Biochemist: How does an antibody grip a run of carboxylates, which are costly to pull out of water, beside a partly hydrophobic patch of strands? That is the problem on Immunity protein 51 of a polymorphic toxin system from Mycobacteriaceae.

Target: MDPFFLDDEDPASVALLLSTGDLTVDAAVEAHGHTPNGDFWTGVAEYLISNYRPDLSDVFEFDPEAGTFAAYGNRDQLLALADLMRPAVTDSDAIGALISTATAAGHEFDD

Starting Fv, numbered sequentially along each chain: VH: EVQLQQSGAELVKPGASVKLSCTASGFTITEDSIHWVKQRPEQGLEWIGRILPGVGITKYDPKFQGKATITADTSSNTAYLQLSSLTSEDTAVYYCARDKYFLYWGQGTTLTVSS VL: DIVLTQSQKFMSTSVGDRVSVTCKASQNLEDYFAWYQQKPGQSPKALIYSASTRASGVPDRFTGSGSGTDFTLTISNVQSEDLAEYFCQQAYTLPRTFGGGTKLEIK

In silico complex, binder last:
């Protein structure tokens, strides 16, 4: 799950979590004019879902905070979301390219 | 080997605060949840709350809201339980435990609140 | 909160016997259920999780069974070292809750 954490201690309320603010990609996010907080990574999730996994549209509830990305939903779908997001969270070139492409497509990050 | 080592017994006066520690070895506390459990002979085992140290998120039983504060220091691989405004009702053995099924338990810390 | 009831607080048995400790839940837990052993002067030790899976290092004479609302810990061929208190616990939701315990005495 690295860098994500799956909280499955309540099977009725499974969460995919990411601690934000100390990732190696943070500098690239800031260089592209964004704050790498929970709202930003929620925007990344929404963009990736709409463009690559539309089958995951509307299956999650997002509850971001300044220091935390949080998504609630089905365990297997949350694992798929983690896999979808991992390149952006771990690769500065990937997140930089994502921001540029998403911005050009009119996507708004609520960071 | 996975171990949870708890701080030693405490004797404290009513109205004070205390901070109990739980240090992990054999795993990194950011890998899992750390839970705190209170045991009194007549009240049995009571879940206090837990922390997810990797993200700093806590949950508490409503009975312990305002009484207990759970924190973690990932650099020392240690979770903490702070208890405030101590009364005789807080006299108990306190355990930390790892993961959702409490597969690993600390040895317990005896807290005695006495004037 | 989910209430767990262990109707027998004390049980007495002899070495070699088979005993069953029961636990009833106030609602369906599926298999989100565990058993713990606490020997005198020691911390609890996990015996069974997911209703029927033995924790690492637990002898196969300890068996968990049941699902939903009715759960049983069976100890076959009881040994003198099984003198302990046995607690059930639900893992269905937070807050976690425990049964009141069953003290097993060995004659």
């Amino acid at each position: 799950m690295d860098p994500f954490f799956l909280d499955d201690e309540d099977p009725a309320s499974v969460a995919l979590l990411l601690s934000t603010g100390d990732l190696t990609v943070d500098a690239a996010v800031e260089a592209h004019g964004h704050t790498p907080n929970g709202d930003f990574w929620t925007g990344v999730a929404e963009y990736l879902i709409s463009n690559y996994r539309p089958d995951l549209s509307d299956v999650f509830e997002f509850d971001p905070e300044a220091g935390t990305f949080a998504a609630y939903g089905n365990r297997d779908q949350l694992l798929a979301l983690a896999d979808l997001m991992r390149p952006a969270v771990t690769d500065s070139d990937a997140i930089g390219a994502l921001i540029s492409t998403a911005t050009a497509a009119g996507h708004e990050f609520d960071d | 080997e996975v171990q949870l080592q708890q701080s030693g017994a405490e004797l404290v006066k009513p109205g004070a605060s205390v901070k109990l520690s739980c240090t992990a070895s054999g795993f990194t506390i950011t890998e899992d949840s750390i839970h705190w459990v209170k045991q009194r002979p007549e009240q049995g085992l009571e879940w206090i709350g837990r922390i997810l140290p990797g993200v700093g998120i806590t949950k508490y039983d409503p009975k312990f809201q305002g009484k207990a504060t759970i924190t973690a220091d990932t650099s020392s691989n240690t979770a903490y339980l702070q208890l405030s405004s101590l009364t005789s009702e807080d006299t108990a053995v306190y355990y930390c435990a790892r993961d959702k099924y409490f597969l690993y338990w600390g040895q317990g810390t005896t807290l005695t609140v006495s004037s | 909160d989910i209430v767990l009831t262990q109707s027998q607080k004390f049980m007495s048995t002899s070495v070699g016997d088979r005993v069953s400790v029961t636990c009833k839940a106030s609602q369906n837990l599926e298999d989100y259920f565990a058993w713990y052993q606490q020997k005198p002067g020691q911390s609890p030790k996990a015996l069974i999780y997911s209703a029927s899976t033995r924790a690492s290092g637990v002898p196969d004479r300890f068996t968990g069974s049941g699902s939903g609302t009715d759960f049983t810990l069976t100890i076959s061929n009881v040994q003198s070292e099984d003198l302990a208190e046995y607690f059930c616990q639900q893992a269905y939701t937070l807050p976690r809750t425990f049964g009141g315990g069953t003290k097993l005495e060995i004659k």

Structural biologist: The structures and binding changes here all come from computation, not measurement. At the start, heavy-chain R50 forms salt bridges with target D7 and E9, and heavy-chain K100 with D8. Target E9 also takes hydrogen bonds from heavy-chain S33 and H35 and, through its backbone, from light-chain R96. CDR-H2 lies over target F5, L17 and S19.

Biochemist: What does heavy-chain L52V do?

Structural biologist: Predicted affinity is lower. This CDR-H2 leucine rests against target F5 and D7, and with valine the complex cannot be placed reliably. The shorter side chain may fail to reach them. Leucine stays.

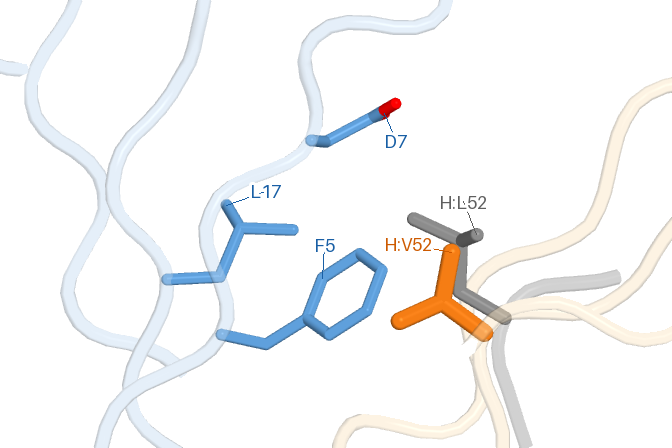
Heavy-chain L52V near target F5, D7 and L17, with the old side chain gray, the new one orange and target residues blue. Throughout, dashed lines are the polar contacts of just the one model drawn; some don't hold up in repeat predictions, and the text doesn't count them.

Biochemist: And heavy-chain G54A, in the same loop?

Structural biologist: That is computed to be favorable, making it the best design so far. Glycine only grazes target S19, while alanine also brushes F5. The methyl may fill a little space or steady the loop, though such faint contacts settle little.

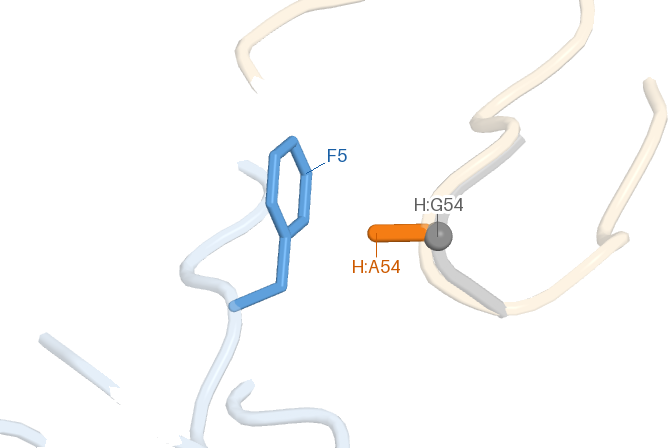
Heavy-chain G54A beside target F5.

Biochemist: What about heavy-chain S33D/H35D/L52Q/K100P?

Structural biologist: Predicted affinity is much lower, with no trustworthy binding geometry, so we keep the G54A design. The mutant replaces both CDR-H1 partners of target E9 with carboxylates, makes the leucine against F5 polar, and removes the CDR-H3 lysine paired with D8. Repulsion is plausible, but no mutation can be singled out.

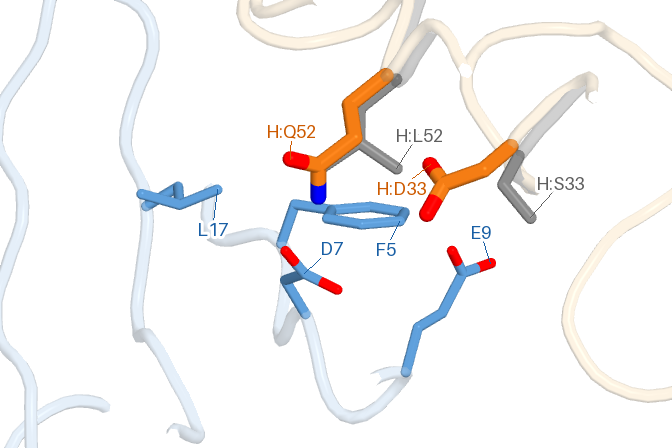
Heavy-chain L52Q and S33D laid onto the earlier design's pose, with target F5, D7, E9 and L17.

Biochemist: How does light-chain Y92L fare?

Structural biologist: Predicted affinity is essentially unchanged, and tyrosine stays. Either side chain at this CDR-L3 position just skims target E9, D10 and P11. Neighboring light-chain T93 loses its hydrogen bond to D10 at no evident net cost.

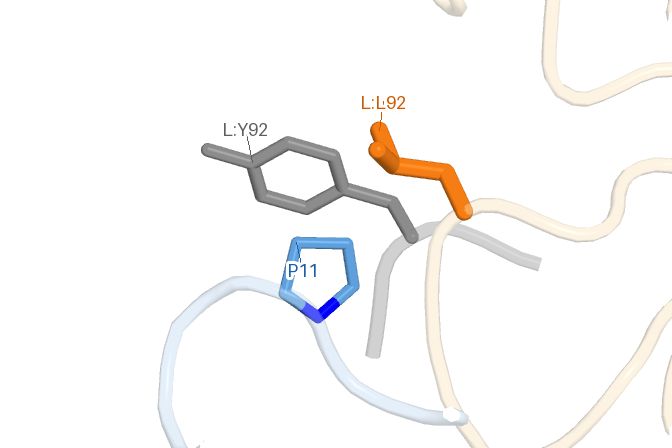
Light-chain Y92L near target P11.

Biochemist: Suppose we put a positive charge in CDR-H1, with heavy-chain S33R?

Structural biologist: It is computed to be strongly unfavorable and is dropped. Serine hydrogen-bonds to target E9, whereas arginine leaves the binding mode uncertain. The charge suits an acidic loop, but there may be too little room for so long a side chain.

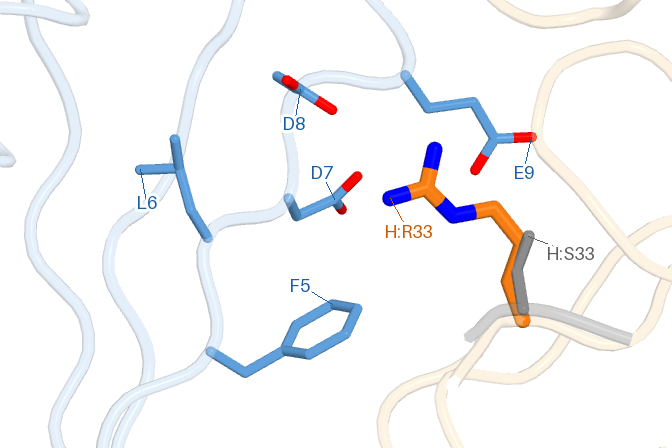
Heavy-chain S33R with target F5, L6, D7, D8 and E9.

Biochemist: And heavy-chain S33Y?

Structural biologist: Predicted affinity is lower, so serine remains. Tyrosine lies against target F5, D7 and E9 and hydrogen-bonds to D7 and the D8 backbone, but serine's bond to E9 is gone. Light-chain R96 trades its bond to the E9 backbone for a salt bridge, light-chain Y92 settles against P11, and heavy-chain D32 no longer crowds E9 with like charge. These apparent gains don't explain the result; perhaps the ring disturbs the fit around E9.

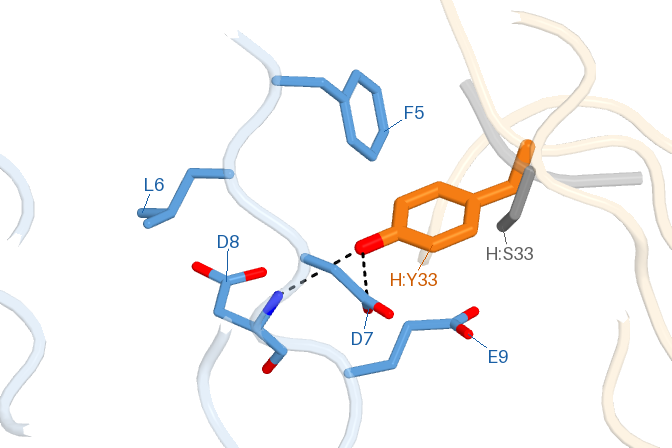
Heavy-chain S33Y among target F5, L6, D7, D8 and E9.

Biochemist: What happens with heavy-chain V55F?

Structural biologist: Predicted affinity is higher, and this becomes the best design so far, retaining A54. Valine in CDR-H2 reaches target L17 and S19. Phenylalanine keeps both and extends to F5, L18 and T68. Its broad ring probably buries more of the strands' nonpolar surface.

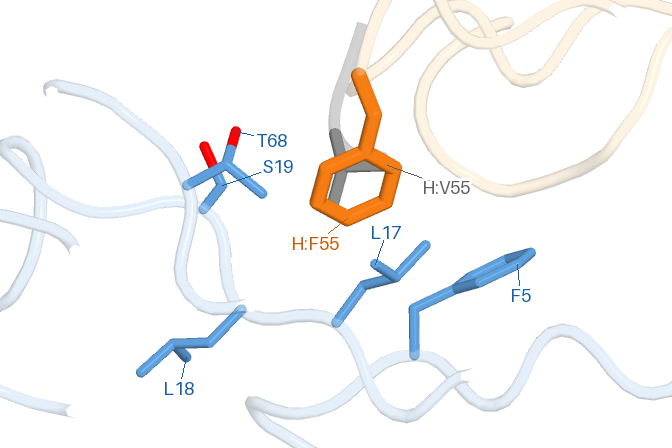
Heavy-chain V55F with target F5, L17, L18, S19 and T68.

Biochemist: Does heavy-chain L103V matter?

Structural biologist: It is computed to be neutral and is not adopted. Neither leucine nor valine at this CDR-H3 position makes lasting contact with the target.

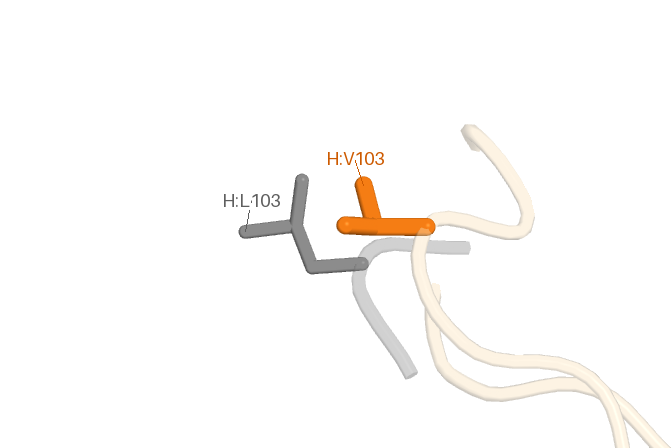
Heavy-chain L103V, with no target residue close enough to draw.

Biochemist: And heavy-chain T30S?

Structural biologist: Predicted affinity hardly moves, so threonine stays. This CDR-H1 position does not engage the target consistently, with or without the methyl group.

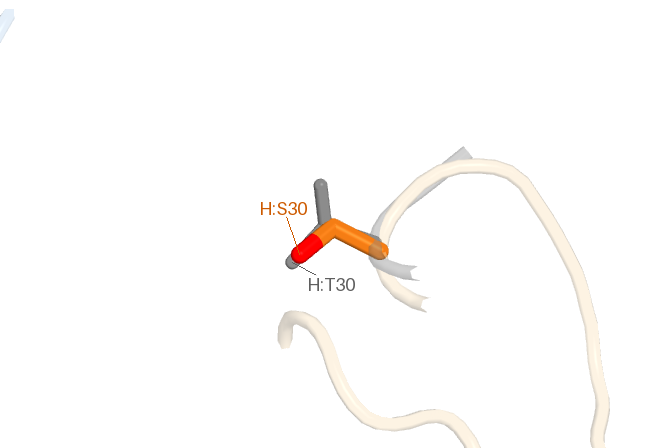
Heavy-chain T30S, with no target residue near enough to show.

Biochemist: What of heavy-chain T28D/F55V/L103F with light-chain Y92L?

Structural biologist: The combination is computed to be very unfavorable and is set aside. Heavy-chain positions 28, in CDR-H1, and 103 stay off the target, and light-chain 92 still only skims the loop. The visible loss is valine giving up target F5, L18 and T68. That likely contributes, though it need not explain the whole drop.

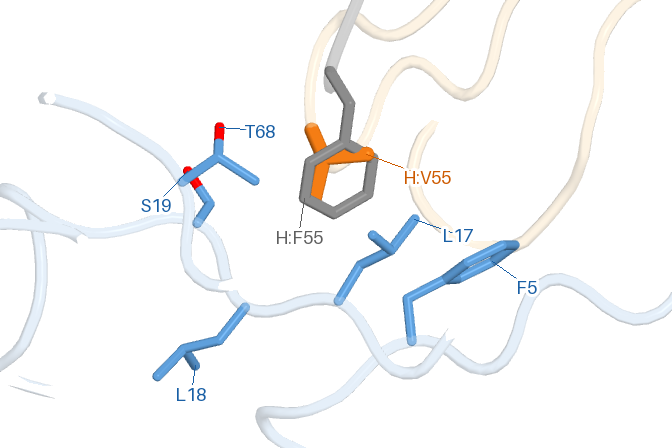
Heavy-chain F55V against target F5, L17, L18, S19 and T68.

Biochemist: And heavy-chain S33H/R50K with light-chain L94Y/R96H?

Structural biologist: Predicted affinity is far lower, so none is kept. Heavy-chain H33 meets target F5 and hydrogen-bonds to D7 and E9. Light-chain Y94, replacing a CDR-L3 leucine that lies against E9 and D10, bonds to E9, as does the heavy-chain K100 backbone. But heavy-chain K50 in CDR-H2 pairs only with D7, and light-chain H96 loses the bond to the E9 backbone. The new hydrogen bonds may be poor compensation for the arginines, whose flat guanidinium groups can engage several acceptors at once.

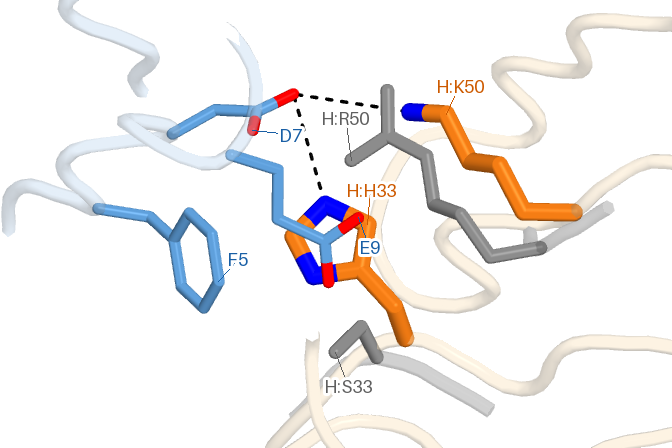
Heavy-chain S33H and R50K with target F5, D7 and E9.

Biochemist: Leucine sits near an aspartate, so what does heavy-chain L52K do?

Structural biologist: That is computed to be strongly unfavorable, and leucine stays. No dependable arrangement of the complex emerges. Lysine could in principle pair with target D7, but it would also bring charge against the F5 ring. Taken with valine, this suggests that both leucine's shape and its nonpolar character matter.

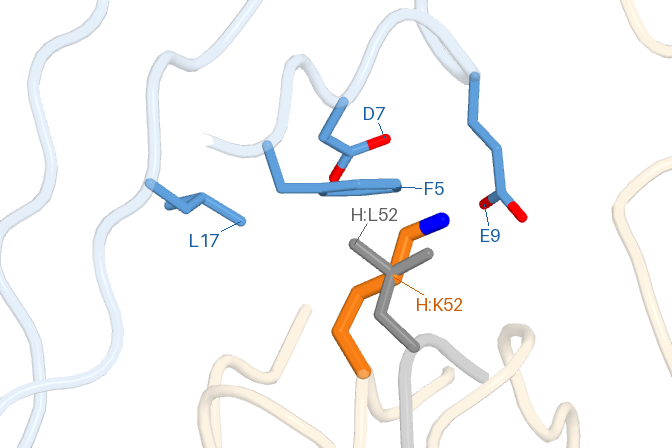
Heavy-chain L52K near target F5, D7, E9 and L17.

Biochemist: How about heavy-chain S33K/A54D with light-chain T93A/L94I?

Structural biologist: Predicted affinity is much lower, and the mutant is discarded. Its placement is uncertain, so I can only describe what is replaced: the serine bonded to target E9, the alanine near S19, the threonine bonded to D10 and the leucine against E9 and D10. Lysine may crowd position 33, as suspected for arginine, but the other mutations could contribute.

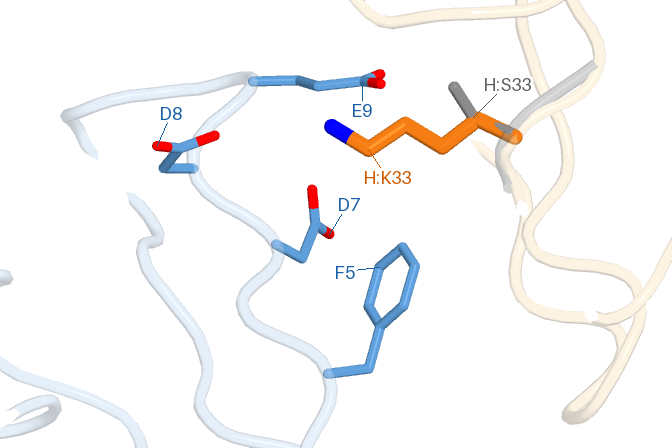
Heavy-chain S33K laid onto the earlier design's pose, with target F5, D7, D8 and E9.

Biochemist: And heavy-chain A54Q/L103V with light-chain Y92L/P95L?

Structural biologist: This is computed to be favorable, and all four join F55 in the best design so far. Glutamine rests against target S19, which alanine only grazed. Heavy-chain 103 and light-chain 95, in CDR-L3, remain off the target; light-chain L92 skims D10 and P11, and T93 again loses its bond to D10. Since L103V and Y92L are each neutral alone, glutamine's reach is a plausible cause, but P95L could reshape its loop, and neither is isolated.

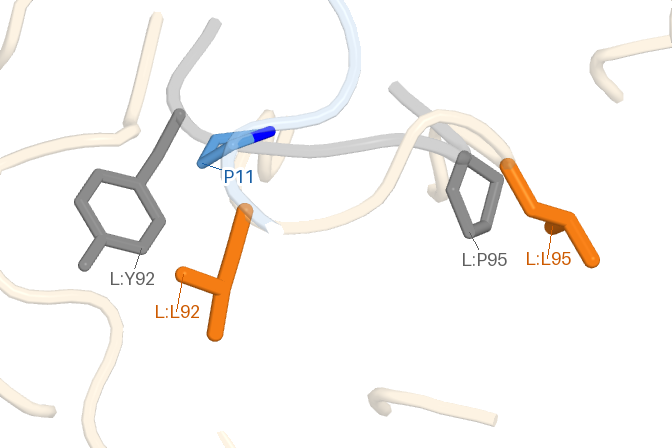
Light-chain Y92L and P95L near target P11.

Biochemist: What does heavy-chain R50H/I57G with light-chain L92T/L94F give?

Structural biologist: A much lower predicted affinity, so nothing carries forward. Heavy-chain H50 touches target E9 but loses the salt bridges to D7 and E9, and G57 in CDR-H2 gives up a faint contact with L17. Light-chain F94 meets E9 and D10 more loosely than leucine, while T92 only brushes D10, P11 and A12. Light-chain R96 gains a salt bridge to E9, apparently not enough. I suspect the lost arginine, although both mutants that replace it also change light-chain L94.

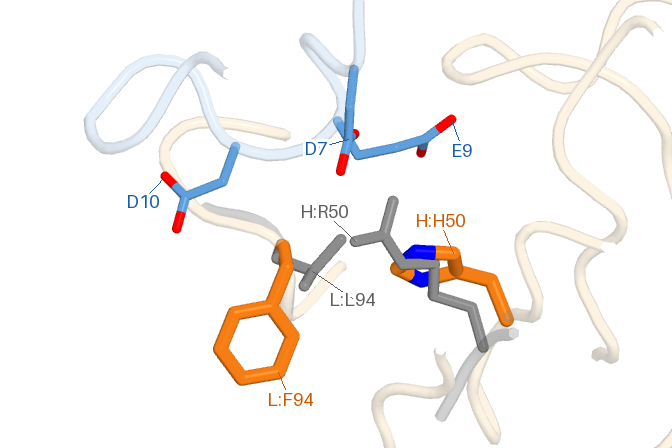
Light-chain L94F and heavy-chain R50H with target D7, E9 and D10.

Biochemist: And heavy-chain F55V on its own?

Structural biologist: It is computed to be unfavorable, so phenylalanine stays. Valine again reaches only target L17 and S19. Heavy-chain Q54 leaves S19 and bonds to the P3 backbone, the heavy-chain K100 backbone bonds to E9, and heavy-chain D32 is no longer close to E9. None of this seems to make up for the ring.

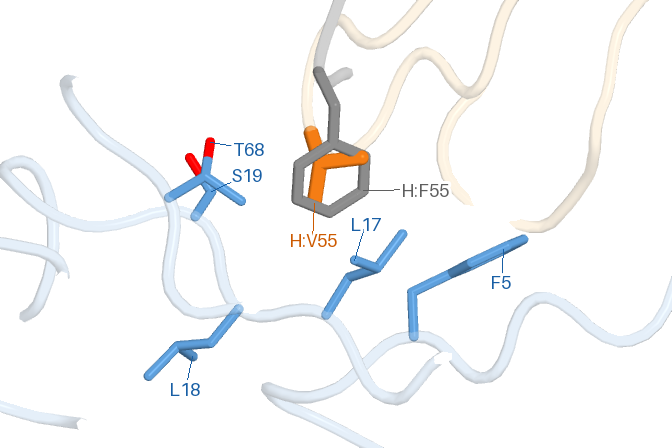
Heavy-chain F55V beside target F5, L17, L18, S19 and T68.

Biochemist: Which design is best overall?

Structural biologist: The one with heavy-chain G54Q/V55F/L103V and light-chain Y92L/P95L, relative to the start. Its predicted affinity is far higher, and its interface is modelled with confidence.

Final design: VH: EVQLQQSGAELVKPGASVKLSCTASGFTITEDSIHWVKQRPEQGLEWIGRILPQFGITKYDPKFQGKATITADTSSNTAYLQLSSLTSEDTAVYYCARDKYFVYWGQGTTLTVSS VL: DIVLTQSQKFMSTSVGDRVSVTCKASQNLEDYFAWYQQKPGQSPKALIYSASTRASGVPDRFTGSGSGTDFTLTISNVQSEDLAEYFCQQALTLLRTFGGGTKLEIK

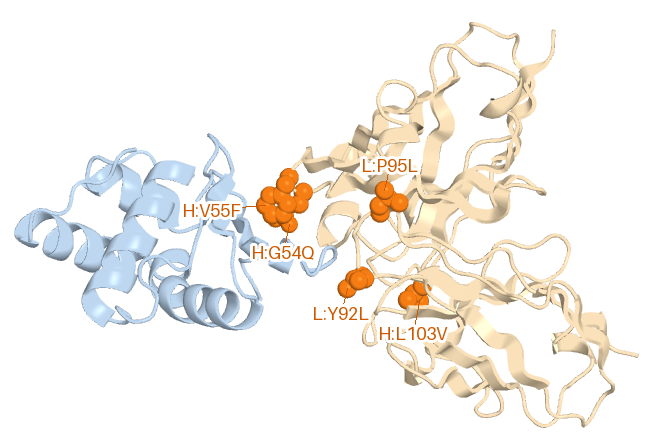
The final complex, with the target pale blue, the binder pale orange and side chains that differ from the start as orange spheres.

Biochemist: So what does this target want from a binder?

Structural biologist: Over the strands, the predictions favor an aromatic ring at heavy-chain 55, leucine at 52 against target F5 and D7, and a neutral side chain at 54: alanine or, in combination, glutamine.

Around the acidic residues, they favor keeping the small hydroxyl of heavy-chain S33, along with H35, R50 and K100 and light-chain L94 and R96, although only serine is tested alone. Light-chain Y32 stays against target P11. Heavy-chain 30 and 103 and light-chain 92 tolerate the single substitutions tried.

They argue against bulk at heavy-chain 33, a shorter or charged residue at 52, and shrinking 55. Even on this acidic target, added positive charge or extra hydrogen bonds do not ensure higher predicted affinity; the side chain apparently has to fit first.